Q: What is the target?

A: It is CcdB from Betaproteobacteria, a member of a toxin family known for poisoning DNA gyrase. The site is a largely hydrophobic patch of loops and strands, bordered by helices and acidic side chains. All structures and effects on binding here are computed, not measured.

Q: Here is the target sequence: MAQFDVYPNPLEELRATHPYVVQVQSHFLKRPVAVMAVPLAPLDNPQHATVLNPKLEVAGQAFVLETLAIGSFEPGELRSPLANLGQDAQAIWDALDYALHGY

And here is the starting design, a 93-residue helical minibinder: SEERRREIREQLARYDAEIDRYERELEELEDEEETEEEREILNSLLTQIRMYKIVRAKSGDLEKALRRLSFQHAMIALLVENFLRARRERLAQ

Predicted complex (target, then binder):
């Protein structure tokens, strides 16, 4: 698994509204007991992409990063990555920075 | 093991009570005057609370549920309290 890999949401009960999660844990860490990932919700309305909830694309479809819903997963729950959002790293880092430090 | 399961259920019940309180406090702010930024944060916090409740209701393994929900609860508690404080300070100006 690599940082910013996108996976199917391991929580099946949330897949209808948040089909994917993006893994934000640094891959330089040794096998951690928990891995941090942030859910993606489909962007149905061209409403606000904001610093906190930026617009991201996965396979040509638009999503919003649900930054405040960041969760903890066991490493084995994150399987079969389907994309990588490394090109969006700065937007993802800005969102996390805003959530943790504020402006 | 039975004592451990009881302890986990009690901790999850404490989280449930706090989550319900946060939800009520945030819902009382809906429809009040707010900045665009406050509206965005409020909606995001309510979404996180709803996601917490979905996971909580469907968790079968108590140990796994506690680990996952303890992190989510800590994030909700921190972010809600910071949001309410920041909003209170803005309104006092």
């Amino acid at each position: 698994m690599a940082q910013f890999d996108v996976y199917p949401n391991p929580l099946e009960e949330l897949r209808a509204t948040h089909p994917y999660v993006v893994q934000v844990q640094s891959h330089f860490l040794k096998r951690p007991v928990a891995v941090m990932a942030v859910p993606l919700a489909p962007l149905d309305n061209p409403q606000h992409a904001t610093v906190l909830n930026p617009k991201l694309e996965v396979a040509g479809q638009a999503f919003v990063l649900e930054t405040l819903a960041i969760g903890s997963f066991e490493p084995g729950e994150l399987r079969s990555p389907l994309a990588n959002l490394g090109q969006d790293a700065q937007a993802i880092w800005d969102a996390l920075d805003y959530a943790l430090h504020g402006y | 093991s039975e004592e451990r399961r009881r302890e986990i259920r009690e901790q999850l019940a404490r989280y449930d009570a706090e989550i319900d309180r946060y939800e009520r406090e945030l819902e009382e702010l809906e429809d009040e005057e707010e900045t665009e930024e406050e509206r965005e944060i409020l909606n995001s916090l309510l979404t996180q609370i709803r996601m917490y409740k979905i996971v909580r209701a469907k968790s079968g393994d108590l140990e796994k549920a506690l680990r996952r929900l303890s992190f989510q609860h800590a994030m909700i508690a921190l972010l809600v309290e910071n949001f309410l404080r920041a909003r209170r300070e803005r309104l006092a100006q």

What does S44F+Q48V+L79I do to the binder?

A: It ranks lower than the parent, meaning the best design so far. In the parent, binder Ser44 hydrogen-bonds to target Asn53, binder Gln48 bonds to the backbone of target Leu68, and binder Leu79 rests against that leucine. The variant cannot be placed reliably, so no single swap can be blamed.

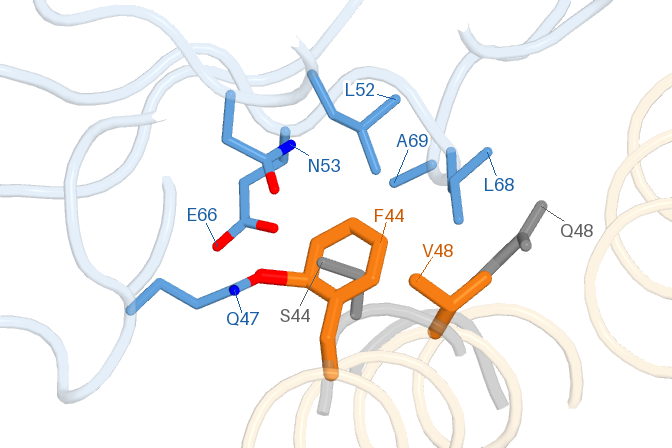
S44F+Q48V near target Asn53, Leu68 and Ala69, with old side chains gray, new ones orange and target residues blue. Dashes in these pictures mark polar contacts in a single prediction; the text goes by what most predictions agree on, which may be fewer bonds.

Q: What about T47Q?

A: The design is less likely to bind, by the model. Binder Thr47 only grazes target Glu66. With the longer glutamine the binding geometry is uncertain, leaving the cause unclear. The starting design remains the parent.

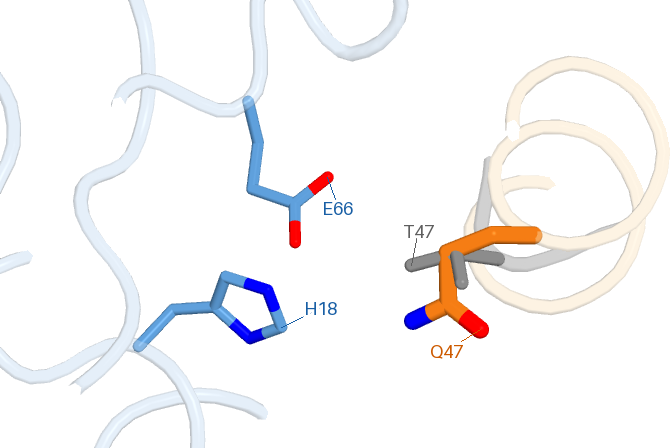
T47Q beside target His18 and Glu66.

Q: And E40Q?

A: It ranks far higher and becomes the parent. Binder Glu40, in helix 2, lies against target Thr50, whereas glutamine only brushes target His48, Thr50 and Asn53. Binder Ile41 gains target Leu52 and Leu68, though binder Ser44 loses its hydrogen bond. Removing the charge may let the helix settle differently.

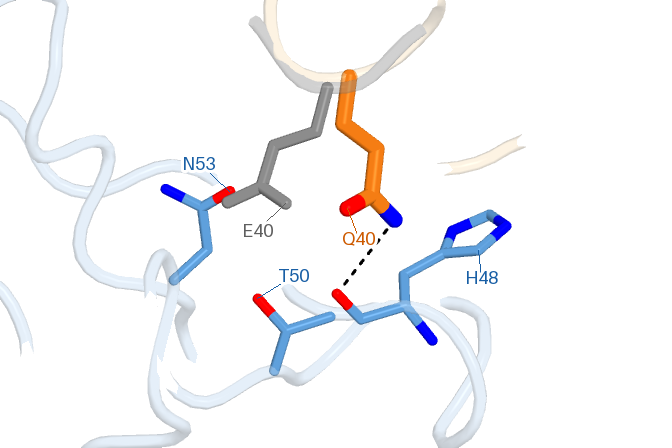
E40Q near target His48, Thr50 and Asn53, with the old binder overlaid on the new pose.

Q: How does R21A+L79F fare?

A: It is expected to enhance affinity greatly, and both swaps carry forward. In helix 3, binder Phe79 keeps leucine's contact with target Leu68 and its backbone hydrogen bond to target Tyr103, adding target Ile70 and Ala99 as the pose shifts. The ring plausibly fills this hydrophobic patch better. Binder position 21 has no lasting target contact, but its contribution cannot be separated.

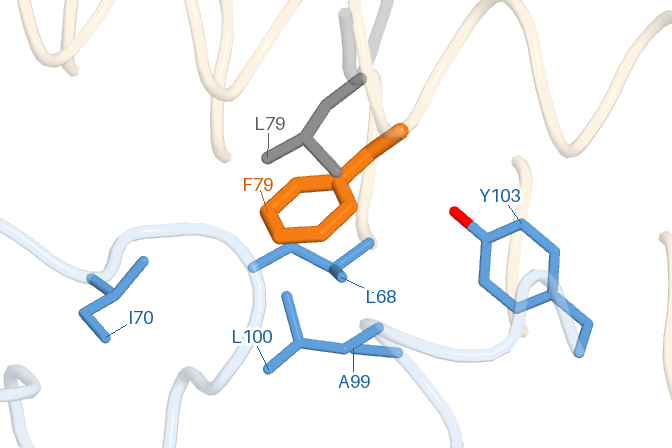
L79F among target Leu68, Ile70, Ala99 and Tyr103.

Q: What happens with Q40R+L45M+A86Q?

A: The combination is predicted to be deleterious. Binder Arg40 still meets target Thr50, but binder Met45 largely loses leucine's contact with target Leu68. Binder Gln86 gains a hydrogen bond to the backbone of target Tyr103, while binder Phe79 loses its bond to that residue and binder Asn82 disengages. The new bond may come at the expense of existing contacts.

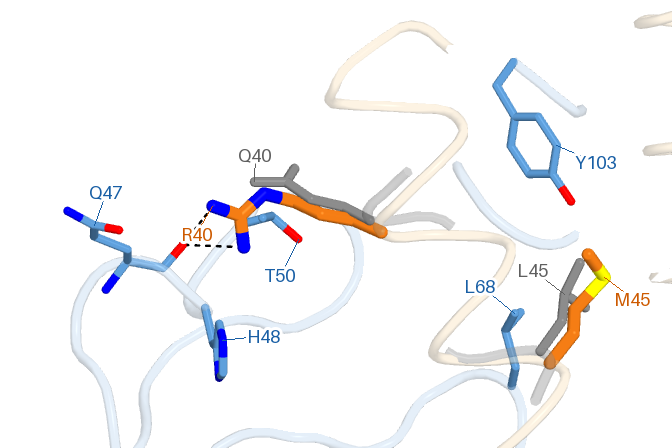
Q40R+L45M near target Thr50, Leu68 and Tyr103.

Q: Does E36P change anything?

A: It ranks about level, so the parent stays. Neither residue at binder position 36 steadily contacts the target. Proline often disrupts helices, but this spot early in helix 2 seems to tolerate it.

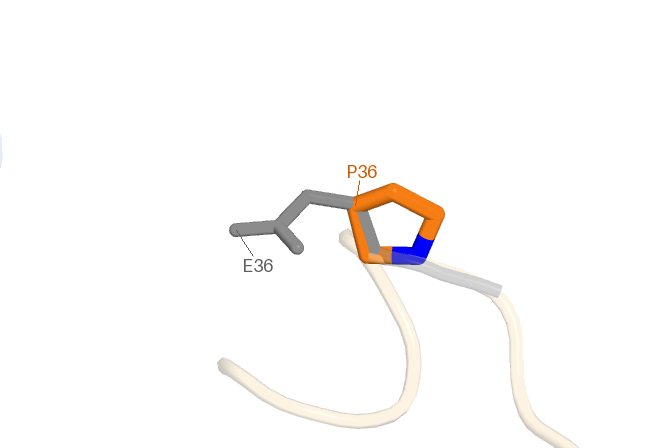
E36P, with no target residue close enough to draw.

Q: What does N82W do?

A: It is inferior by the score. Binder Asn82 sits against Gly102 and Tyr103 at the target's C terminus. Tryptophan retains only the glycine, and binder Phe79 loses its backbone hydrogen bond, suggesting that the bulky ring fits poorly here.

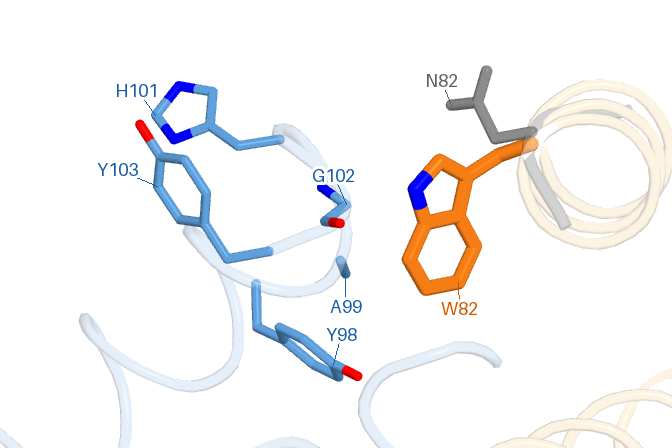
N82W near target Tyr98, Gly102 and Tyr103.

Q: And K58Y+R68H?

A: The pair is predicted to be neutral and is not kept. Binder Tyr58 touches target Glu13, as lysine does. Binder His68 stays against target Leu11 but lacks arginine's salt bridge to target Glu77, and binder Asn82 loses its contacts. These interactions are either dispensable or compensated for.

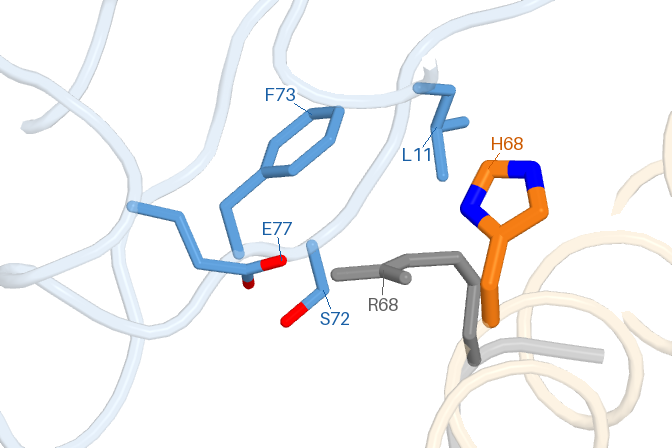
R68H near target Leu11, Ser72 and Glu77.

Q: How about E37W?

A: Expected affinity is essentially unchanged, and the parent stands. Like glutamate, binder Trp37 hydrogen-bonds to target Tyr98. It also reaches target Tyr103, but binder Ile41 loses target Tyr98, so gain and loss may cancel.

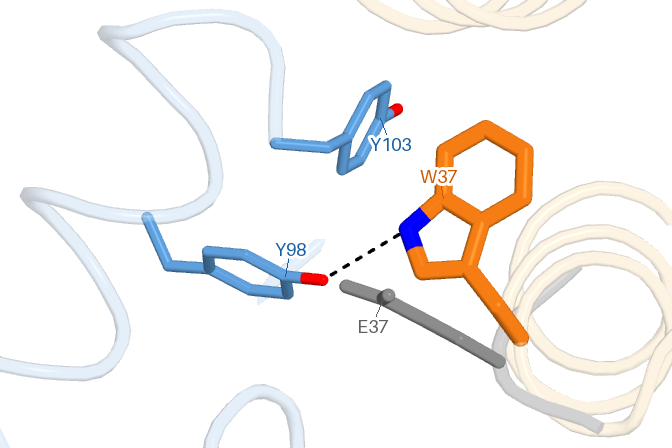
E37W beside target Tyr98 and Tyr103.

Q: What comes of Q48A+M51I+G60T?

A: This design is superior by the score and becomes the parent. Binder Ala48 gives up glutamine's hydrogen bond and nestles against target Leu68 and Ala69. Binder Ile51 keeps target Leu14 and His18 but lacks methionine's reach to target Pro39 and Ala69. Binder position 60, in a loop, makes no steady contact. Compact side chains may seat helix 2 better, though no swap is isolated.

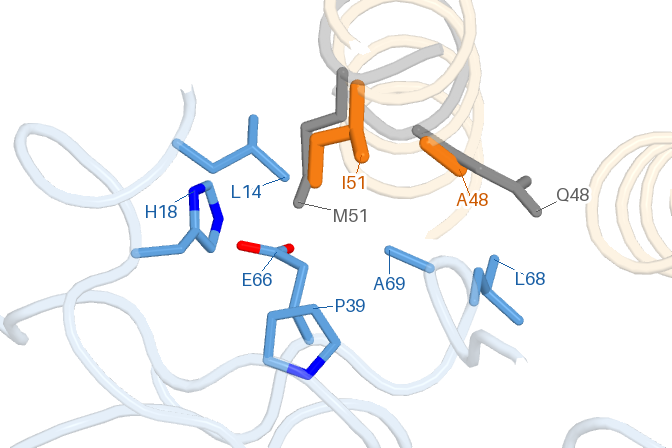
Q48A+M51I near target Leu14, His18, Leu68 and Ala69.

Q: What about I54V+Q72H+R85P?

A: It ranks far lower. Binder Val54 keeps target Glu13 and Leu14 and adds Leu11, and binder His72 gains a hydrogen bond to the backbone of target Ser72. However, binder Ser44 and Ala48 both leave target Leu68. Binder Pro85 loses arginine's faint contact with target Gly102 and may distort helix 3, but the blame cannot be divided.

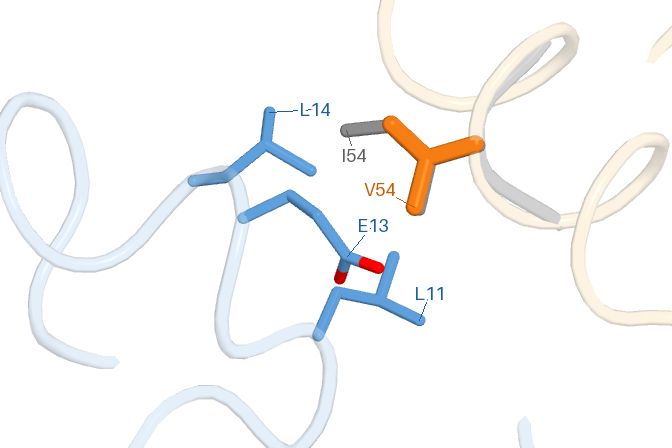
I54V near target Leu11, Glu13 and Leu14, with the old binder overlaid on the new pose.

Q: And R6E+A48S+Q72M?

A: By the model, it is about as likely to bind as the parent, which stays. Binder Ser48 preserves alanine's contacts, consistent with a small residue sufficing. Binder Met72 skims target Ile70 as glutamine does, and binder position 6 remains outside the interface.

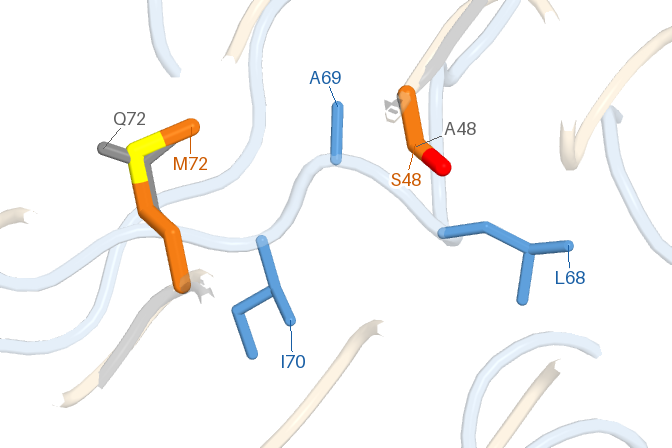
A48S+Q72M beside target Leu68, Ala69 and Ile70.

Q: How does F79M+R85D compare?

A: It is expected to reduce affinity sharply. Binder Met79 touches target Leu68, Tyr98, Ala99 and Tyr103, but loses target Ile70 and the backbone hydrogen bond. A flexible chain may be a poor substitute for the ring. Binder Asp85, with no steady contact, could also contribute.

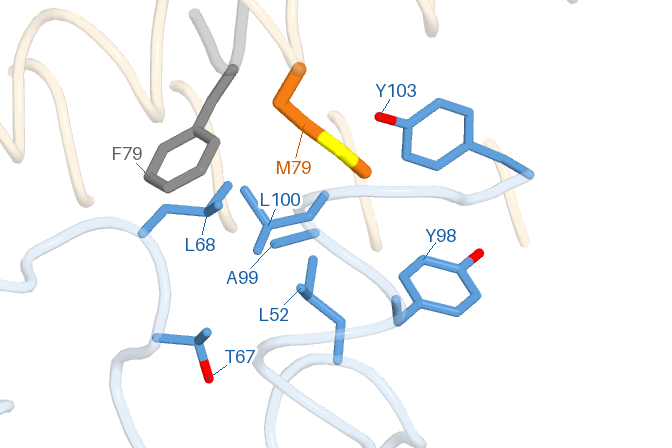
F79M among target Leu68, Tyr98, Ala99 and Tyr103.

Q: What does I54Y+R85G do?

A: It is predicted to be strongly deleterious. Binder Tyr54 meets the same target residues as isoleucine, Glu13 and Leu14, yet binder Thr47, Arg68 and Asn82 lose target Glu66, Leu11 and Gly102, respectively. The larger ring may nudge the binder aside, or binder Gly85, which lacks steady contact, may loosen helix 3.

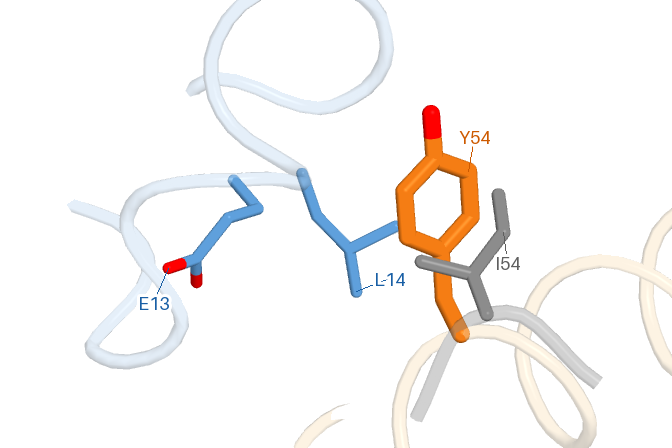
I54Y beside target Glu13 and Leu14.

Q: And K64I?

A: It ranks lower. Binder Lys64 forms salt bridges with target Glu74 and Glu77, whereas isoleucine merely leans on Glu74. Binder Phe79 also loses its backbone hydrogen bond. Positive charge appears to suit this acidic edge.

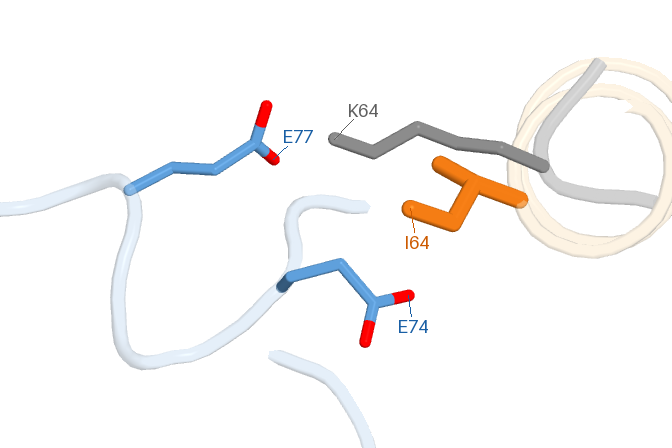
K64I near target Glu74 and Glu77.

Q: What happens with I41V+A48Q?

A: The design is far less likely to bind, by the model. Binder Ile41 spans target Tyr98 and Tyr103, but the shorter valine reaches only Tyr103. Binder Gln48 regains its bond to the backbone of target Leu68 while losing Ala69. Binder Asn82 disengages, and binder Lys64 loses its bridge to target Glu74. Either swap could be responsible.

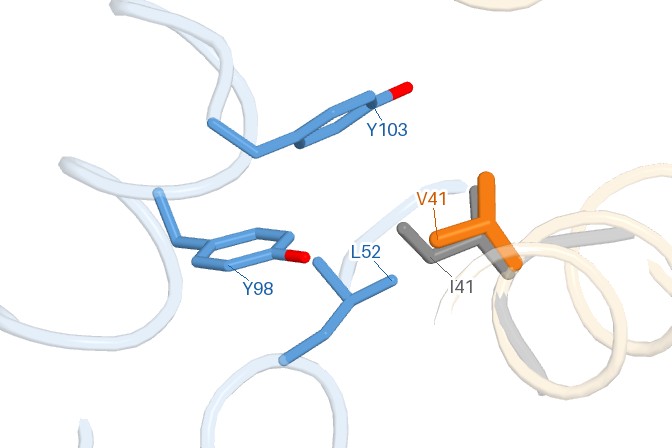
I41V near target Leu52, Tyr98 and Tyr103.

Q: Which design is best overall?

A: The one carrying R21A+E40Q+Q48A+M51I+G60T+L79F. It ranks far higher than the start, and its interface is predicted with confidence. Its sequence is: SEERRREIREQLARYDAEIDAYERELEELEDEEETEEERQILNSLLTAIRIYKIVRAKSTDLEKALRRLSFQHAMIALFVENFLRARRERLAQ

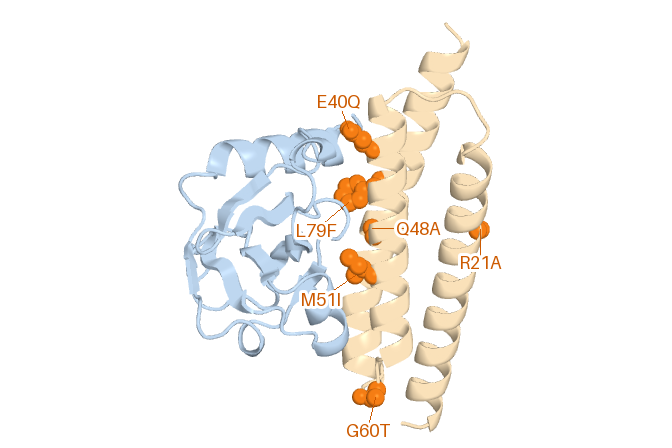
The final complex, with the target pale blue, the binder pale orange and side chains that differ from the start as orange spheres.

Q: So what does this target want from a binder?

A: The predictions favor hydrophobic coverage of the target loop from Leu68 to Ile70, supplied by binder Leu45, Phe71, Met75 and an aromatic Phe79, with a small alanine or serine at position 48. Along binder helix 2, they favor neutral Gln40 over glutamate. Binder Ile41 covers the target's C-terminal tyrosines, and binder Ile51 and Ile54 cover target Leu14. At the edges, binder Lys64 complements the target's glutamates, and binder Asn82 fits beside the target's tail.

They disfavor removing the charge at binder position 64 or putting tryptophan at 82, and every design that loses the backbone hydrogen bond from binder position 79 to target Tyr103 ranks lower. Replacing binder Arg85 with proline, aspartate or glycine also accompanies large drops. That warning, like the preferences at binder positions 41, 45, 48, 51, 54 and 79, rests on combined swaps and is therefore tentative.